# Designing an antibody Fv against an Asanoa immunity protein

The target is immunity protein 8 of a polymorphic toxin system from Asanoa, or possibly one domain of it. Its site spans several strands and neighbouring loops, mixing aromatic, aliphatic and charged side chains.

Target sequence: MMTLIAADGARTEDPDPATIATALRALTIENWFVILEENDDTFMQVAVKPDWFALERRAGGDETHVGAEVATIDEIIEAFQAYARQDPDWISRFTWARVRL

Starting heavy and light variable domains: VH: QVQLVQSGAEVKKPGASVKVSCKASGYTFTSYLIHWVRQAPGQGLEWVGWISPNTGITFYAQKFRGRVTMTRDTSISTAYMELSRLRSDDTAVYYCARDGENQRISALDYWGRGTLVTVSS VL: QAVLTQPPSVSGAPGQRVTISCTGSSSNKALREVYHWYQQLPGTAPKLLIYGKDNRPSGVPDRFSGSKSGTSASLAITGLQAEDEADYYCQSEQYLSVNVVFGGGTQLTVL

Folding the sequences together gives this model.
Amino acid sequence: MMTLIAADGARTEDPDPATIATALRALTIENWFVILEENDDTFMQVAVKPDWFALERRAGGDETHVGAEVATIDEIIEAFQAYARQDPDWISRFTWARVRL
Amino acid sequence: QVQLVQSGAEVKKPGASVKVSCKASGYTFTSYLIHWVRQAPGQGLEWVGWISPNTGITFYAQKFRGRVTMTRDTSISTAYMELSRLRSDDTAVYYCARDGENQRISALDYWGRGTLVTVSS
Amino acid sequence: QAVLTQPPSVSGAPGQRVTISCTGSSSNKALREVYHWYQQLPGTAPKLLIYGKDNRPSGVPDRFSGSKSGTSASLAITGLQAEDEADYYCQSEQYLSVNVVFGGGTQLTVL
Repeated sequence: MMTLIAADGARTEDPDPATIATALRALTIENWFVILEENDDTFMQVAVKPDWFALERRAGGDETHVGAEVATIDEIIEAFQAYARQDPDWISRFTWARVRL
Repeated sequence: QVQLVQSGAEVKKPGASVKVSCKASGYTFTSYLIHWVRQAPGQGLEWVGWISPNTGITFYAQKFRGRVTMTRDTSISTAYMELSRLRSDDTAVYYCARDGENQRISALDYWGRGTLVTVSS
Repeated sequence: QAVLTQPPSVSGAPGQRVTISCTGSSSNKALREVYHWYQQLPGTAPKLLIYGKDNRPSGVPDRFSGSKSGTSASLAITGLQAEDEADYYCQSEQYLSVNVVFGGGTQLTVL
């Protein structure tokens, strides 16, 4: 089971692709994040930065926590939708770097 | 190396406006947010807001919305903070500080020396 | 609006260990709270002392360290020296957030 969580407090269990797209297009500086999580340590998330989107993926712990700088929301929507259907296609779409927490 | 040089002290009357400048050097001005933080005499630090020098996008603390305007001029690597409708409790040292966002952990790594703004009748 | 609580003052003798607490009122597990520490010597601008979990900028002695537990962070100073007499501020933010909150500050006196 996956849960879609937005900064405005919206939560959706097992979201369909349209729900994912709607949540991501609603991102603003104020509504500044969306998380699609399996659990506390396994998720894909995005945060709004002034000039870019911070896309992140975590798969069980700090050593798996990676991030990418992404310019467009459309790339993020495609990544979240692929992640939700367990399609690994998103892995090769970005230049990932280890995030030191 | 990295320096943030602020404009000099200001004395203003209630109801006036003040505009403080912060000139950056030693790094790529457009790559880092500039924050403004104030400190009233004998008091703690109070965050005012930030500006992206790259895009001009701003975000202000709720207390200051409607009275503060942050701008920048990238041709001279300078950020500005203007505070309007001044009152005596706006008397403070106003700092600019660079957001050192490294690996997505945002901290204020370089600070100007501050600009004293005194509001008195 | 979030509030960060610090003790107003702490004191210690030279060579001793002191700690300064910083307690927040909110947390978000997926976007964890991040704490930073600043030192402000009398008559000067604040200086970044500790950022993130326990990172020291160049020039900060290793007797300064940070730690975090839940919604609380702590700055530890060991081998206390006279030049450590200053005001200390914590800053918190949700990870990746651009919204900043400062603690009320702690005045450290070296006896």

Residues are numbered sequentially along each chain, without an antibody numbering scheme. All structures and binding outcomes here are computed rather than measured. Each step makes one or more swaps in the incumbent, the best design so far, and is judged against it.

## Around target P50 and W32

Step 1. If heavy-chain L33Y goes into the binder, is the complex more or less stable?

Prediction: Less stable, so the starting design stays. In CDR-H1, L33 rests against target P50. With tyrosine there, the binder cannot be placed reliably on the target. The larger ring may not fit, but there are no dependable contacts to confirm this.

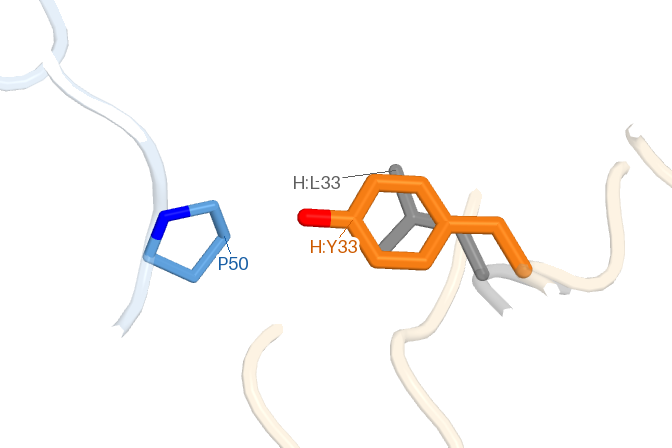
Heavy-chain L33Y beside target P50, with the old side chain gray, the new one orange and target residues blue, as in all close-ups. In every panel, a dashed line is a polar contact in that particular model; the description keeps to bonds found in a majority of the models.

Step 2. What would you expect from light-chain R32L together with light-chain S97R?

Prediction: Expect weaker binding, likely; neither swap is kept. In CDR-L1, R32 forms a salt bridge with target D62 while lying near the similarly charged target R58. In CDR-L3, S97 lies against target W32. The variant's position on the target is uncertain, and neither swap can be blamed alone.

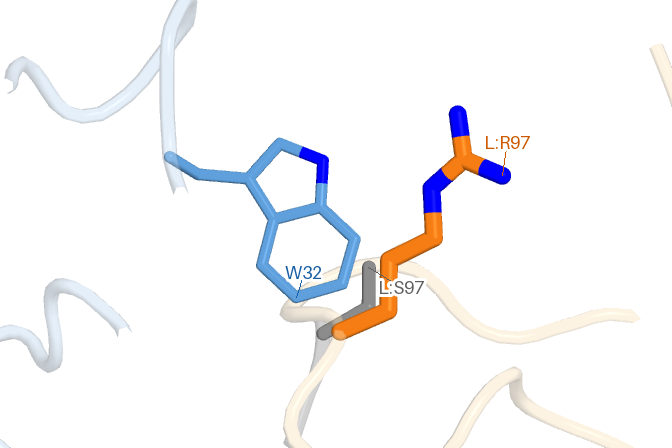
Light-chain S97R beside target W32.

## CDR-H3 and CDR-L3

Step 3. What do heavy-chain N102D and Q103R together do to binding?

Prediction: They enhance it, and both enter the incumbent. Neither original CDR-H3 residue holds a steady contact. Now R103 forms salt bridges with target D51 and E69 and leans on target W52, while D102 only grazes target R100. Hydrogen bonding to target D51 passes from heavy-chain S52 and T55 to heavy-chain N54. Arginine appears to suit this acidic patch, although the step does not separate the two swaps.

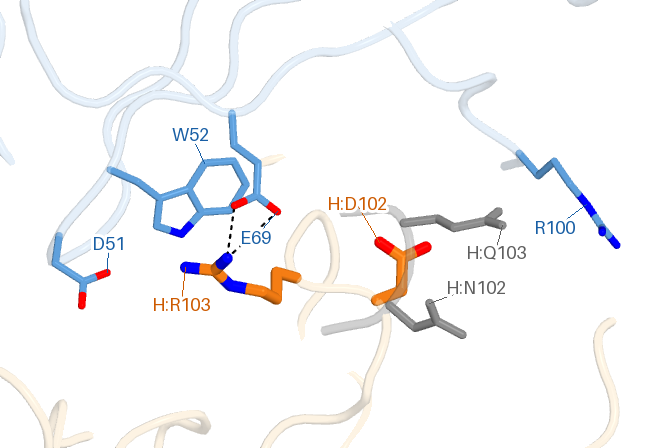
Heavy-chain N102D and Q103R with target D51, W52, E69 and R100, the old binder overlaid on the new pose.

Step 4. With light-chain V98P, does the complex become more or less stable?

Prediction: Far more stable, and the swap is carried forward. In CDR-L3, valine merely brushes target I29 and V48, whereas proline packs against target W32. Heavy-chain W50 gains contact with target I29, and heavy-chain S52 and I57 with target P50. Meanwhile, heavy-chain L33 leaves target P50 and light-chain L96 leaves target E56. Proline's ring often sits well on tryptophan, and its restricted backbone may also steady the loop.

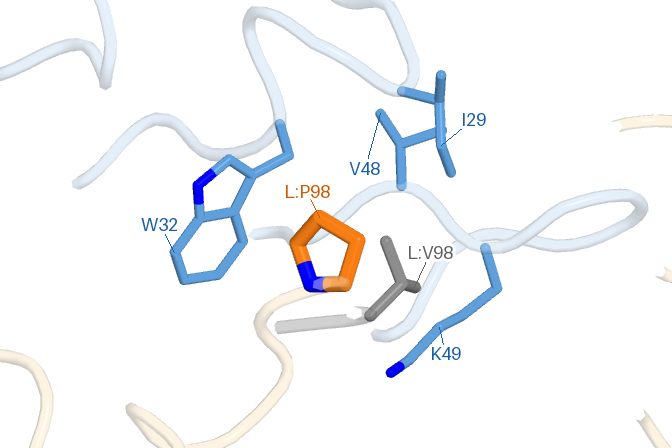
Light-chain V98P among target I29, W32, V48 and K49.

## The light chain near target L101

Step 5. What would you expect if light-chain Y95L is applied?

Prediction: Expect roughly unchanged binding, so tyrosine stays. This CDR-L3 residue hydrogen-bonds to target E56 and touches target E56, V99 and L101; leucine keeps only L101. Light-chain L96 regains target E56, and light-chain R32 trades its salt bridge with target D62 for a hydrogen bond to the backbone of target D40. These adjustments may offset the losses.

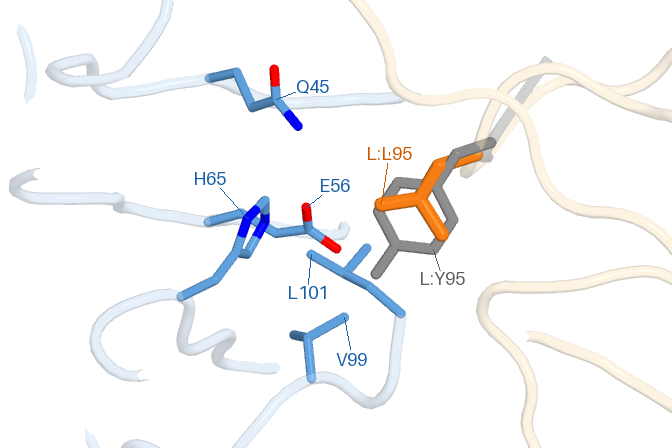
Light-chain Y95L with target Q45, E56, H65, V99 and L101.

Step 6. What does light-chain K53H do to binding?

Prediction: It leaves binding about the same and is not adopted. The CDR-L2 lysine lies against target L101, which histidine scarcely reaches, and heavy-chain I57 picks up target I29. Either the lysine contact matters little or the new contact makes up for it.

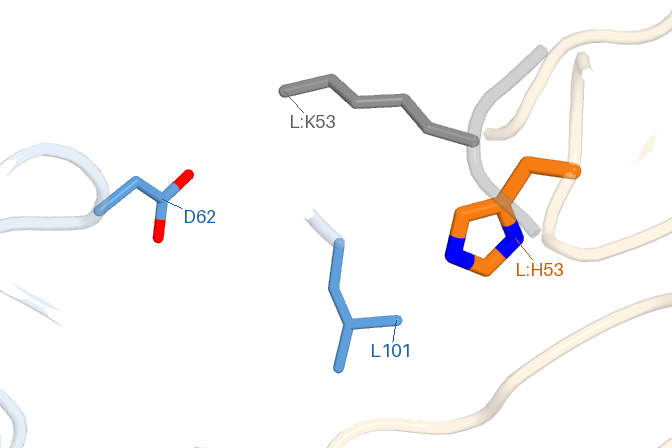
Light-chain K53H near target D62 and L101.

Step 7. If light-chain V34G goes in, is the complex more or less stable?

Prediction: Less stable, and valine is retained. Neither residue makes a lasting target contact from this CDR-L1 position, so local contacts do not explain the result. Elsewhere, heavy-chain framework residue R65 loses its salt bridge with target E30. One possibility is that glycine loosens a loop that valine supports.

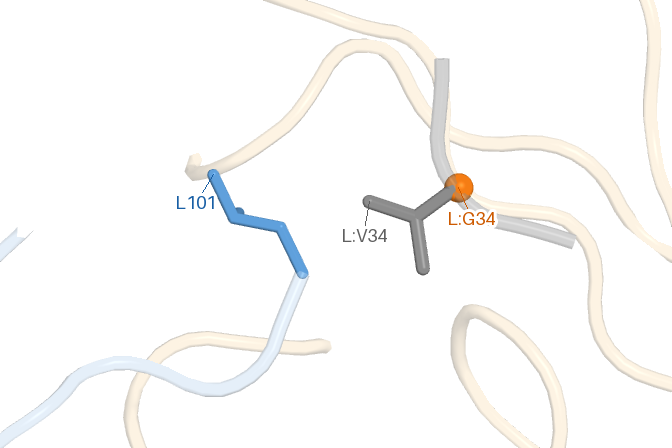
Light-chain V34G with target L101.

## The target's I29 loop and charged patches

Step 8. What should you expect of heavy-chain F59W?

Prediction: Expect much the same binding; the incumbent stands. Either CDR-H2 ring covers target I29 and E30. Light-chain P98 gains target I29, while the bridge between heavy-chain R65 and target E30 disappears. Phenylalanine seems to supply enough surface already.

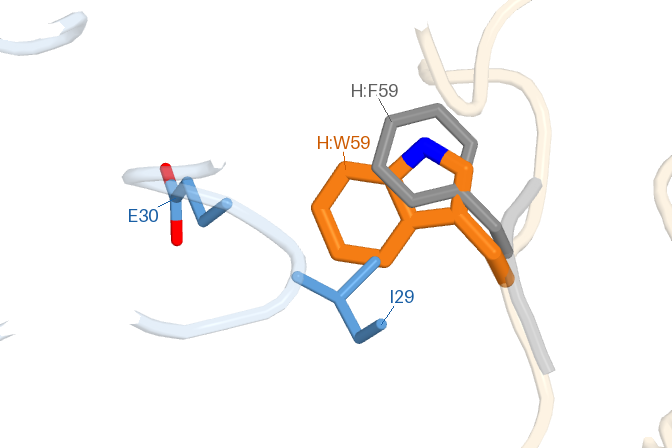
Heavy-chain F59W beside target I29 and E30.

Step 9. How do heavy-chain R104K and light-chain R32S together affect binding?

Prediction: They impair it severely, and both are dropped. In CDR-H3, R104 forms a salt bridge with target E56, hydrogen-bonds to the backbone of target A68 and rests on target W52 and G67. Light-chain R32 pairs with target D41 and D62. Neither replacement holds a steady contact, though light-chain L96 gains packing against target K49. Lysine keeps the charge but lacks arginine's flat guanidinium group, which may matter here; each swap's share remains unknown.

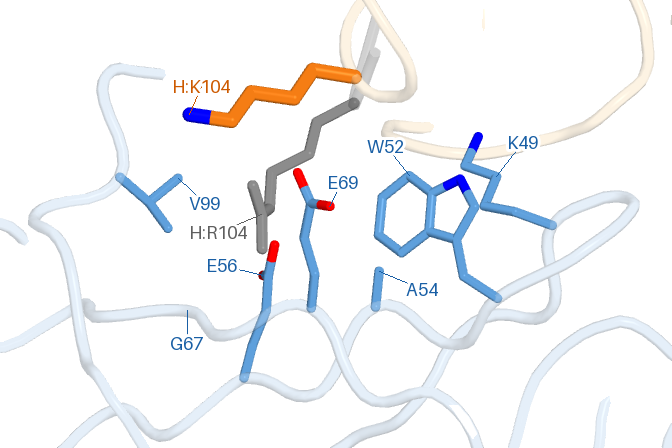
Heavy-chain R104K among target K49, W52, A54, E56, G67, E69 and V99.

Step 10. Do light-chain R32K and P98F together make the complex more or less stable?

Prediction: Less stable, so neither is kept. Lysine does not maintain arginine's bridges to target D41 and D62. Phenylalanine meets target K49 and P50 in place of W32. Heavy-chain I57 takes over target I29 from heavy-chain W50, and heavy-chain F59 loses target E30. Either swap, or both, could account for the decline.

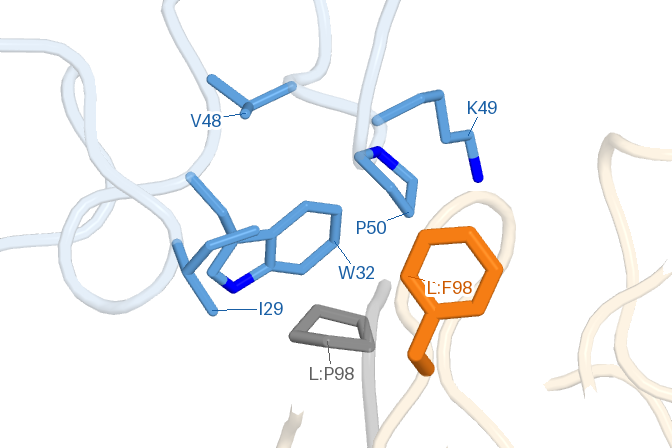
Light-chain P98F with target I29, W32, V48, K49 and P50.

## Around target W52 and W32

Step 11. What would you expect from heavy-chain R103Y combined with light-chain S97F?

Prediction: Expect far weaker binding, probably; the incumbent is unchanged. Tyrosine contacts target K49, W52 and A54 and makes a backbone hydrogen bond to K49, but gives up the salt bridge with target E69. Phenylalanine touches target W32, as serine does. Heavy-chain R104 loses its bridge to target E56, and heavy-chain F59 and R65 both lose target E30. Added packing apparently cannot cover these losses.

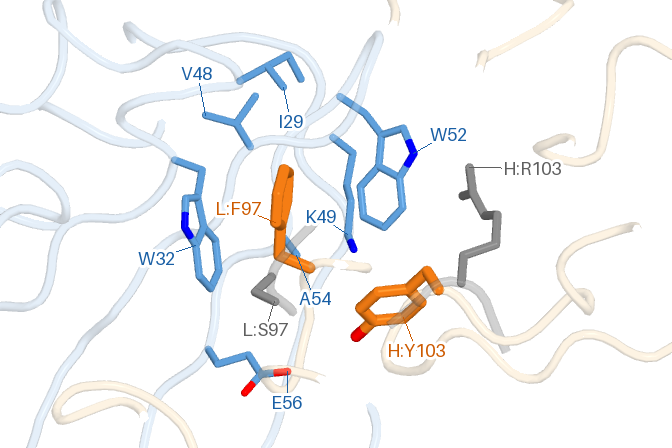
Heavy-chain R103Y and light-chain S97F with target I29, W32, V48, K49, W52, A54 and E56.

Step 12. What does heavy-chain R103I do to binding on its own?

Prediction: It greatly impairs binding, so arginine stays. Isoleucine still touches target W52 and E69, but cannot form a salt bridge with the glutamate. With no other contacts changing, this suggests that the charge pairing is central to arginine's contribution.

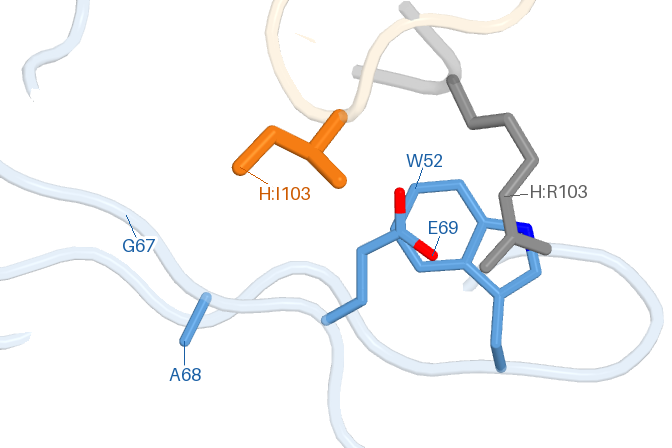
Heavy-chain R103I with target W52, G67, A68 and E69, the old binder overlaid on the new pose.

Step 13. If light-chain P98I goes into the binder, is the complex more or less stable?

Prediction: Far less stable, and proline remains. Isoleucine contacts target I29 instead of W32. Heavy-chain L33 regains target P50 and heavy-chain R103 adds a backbone hydrogen bond to target K49, but heavy-chain W50 and I57 lose target I29 and P50, respectively. Valine, phenylalanine and isoleucine all miss target W32, which points to proline's particular shape rather than hydrophobicity alone.

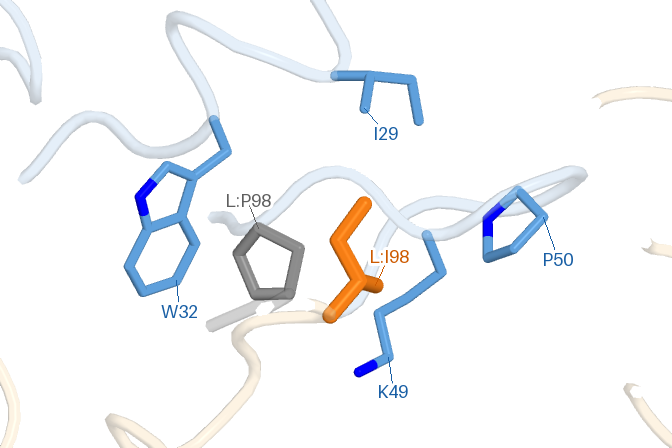
Light-chain P98I among target I29, W32, K49 and P50.

## CDR-L1 and neighbouring CDR-L3

Step 14. What would you expect if light-chain R32P is applied?

Prediction: Expect stronger binding, probably; this variant becomes the incumbent. Proline gives up the bridges to target D41 and D62, removes a positive charge near target R58 and settles against target L101. Backbone hydrogen bonds appear from light-chain A30 to target Q45 and from heavy-chain R103 to target K49. Light-chain P98 replaces heavy-chain W50 against target I29.

Loop shape and relief of repulsion may both help. Leucine, serine and lysine at this position appear only alongside other swaps, so their individual effects are unknown.

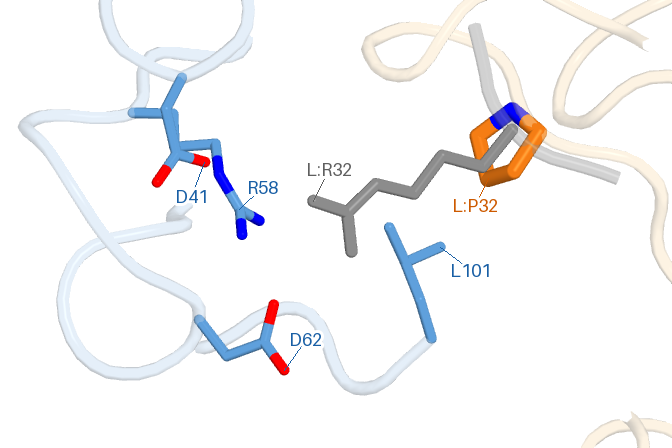
Light-chain R32P with target D41, R58, D62 and L101.

Step 15. What does light-chain S97F alone do to binding?

Prediction: It impairs binding, and serine is kept. Both residues touch target W32, but contacts vanish elsewhere: heavy-chain R104 with target W52, light-chain K29 with target D40, and light-chain P98 with target I29. The bulky ring may nudge the binder out of position, a reading consistent with steps 2 and 11.

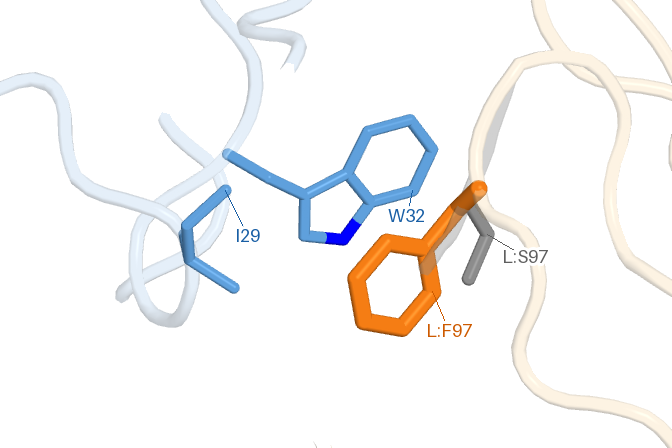
Light-chain S97F beside target I29 and W32.

Step 16. With light-chain Y35F, is the complex more or less stable?

Prediction: About equally stable, so the incumbent keeps tyrosine. Neither ring consistently reaches the target from this CDR-L1 position, and the hydroxyl appears to add little.

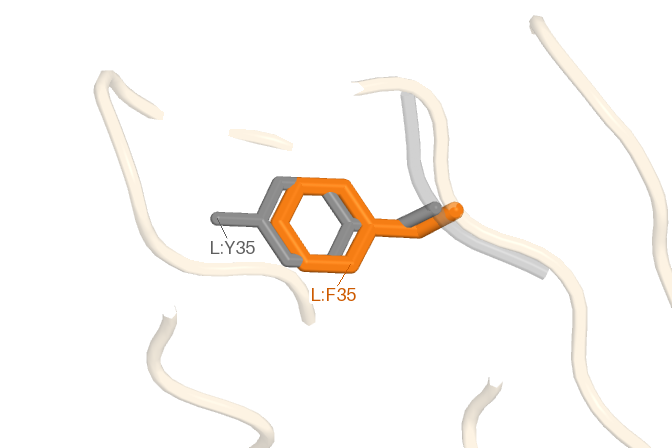
Light-chain Y35F, with no target residue near enough to be drawn.

## The whole interface

The best design is the variant from step 14, carrying heavy-chain N102D and Q103R with light-chain R32P and V98P. It is predicted to bind far better than the start, and its interface is modelled with confidence.

Its sequences: VH: QVQLVQSGAEVKKPGASVKVSCKASGYTFTSYLIHWVRQAPGQGLEWVGWISPNTGITFYAQKFRGRVTMTRDTSISTAYMELSRLRSDDTAVYYCARDGEDRRISALDYWGRGTLVTVSS VL: QAVLTQPPSVSGAPGQRVTISCTGSSSNKALPEVYHWYQQLPGTAPKLLIYGKDNRPSGVPDRFSGSKSGTSASLAITGLQAEDEADYYCQSEQYLSPNVVFGGGTQLTVL

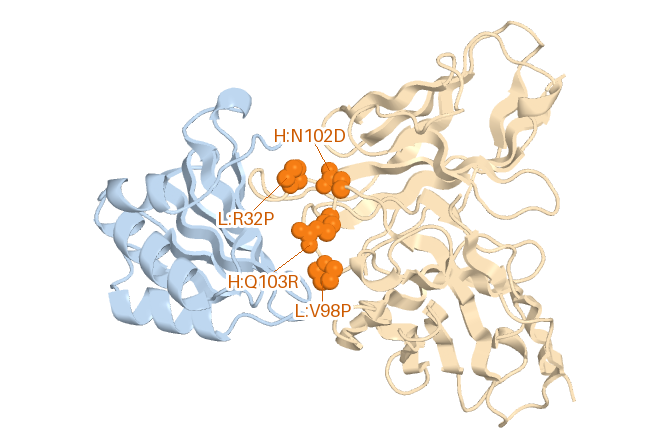
The whole final complex, with the target pale blue, the binder pale orange and side chains that differ from the start as orange spheres.

The predictions favor arginines at heavy-chain 103 and 104, where they lie against target W52 and pair with target E69 and E56, respectively. The evidence is firmer at 103, since 104 changes only in a double swap. They also favor prolines at light-chain 98, against target W32 and I29, and light-chain 32, against target L101, with a small residue such as serine at light-chain 97.

Nonpolar side chains complete the modelled interface. Heavy-chain W50, I57 and F59 cover the patch around target I29 and P50. Light-chain L31 meets target W32, F33 and I35, and light-chain L96 meets target A47 and A54. There is some latitude at heavy-chain 59 and light-chain 35, 53 and 95, where the swaps tried make little predicted difference.

The predictions argue against replacing heavy-chain R103 with a hydrophobic residue, enlarging heavy-chain L33 to tyrosine, adding bulk at light-chain 97, trading light-chain P98 for another nonpolar residue, or placing glycine at light-chain 34, even though that position has no steady contact with the target.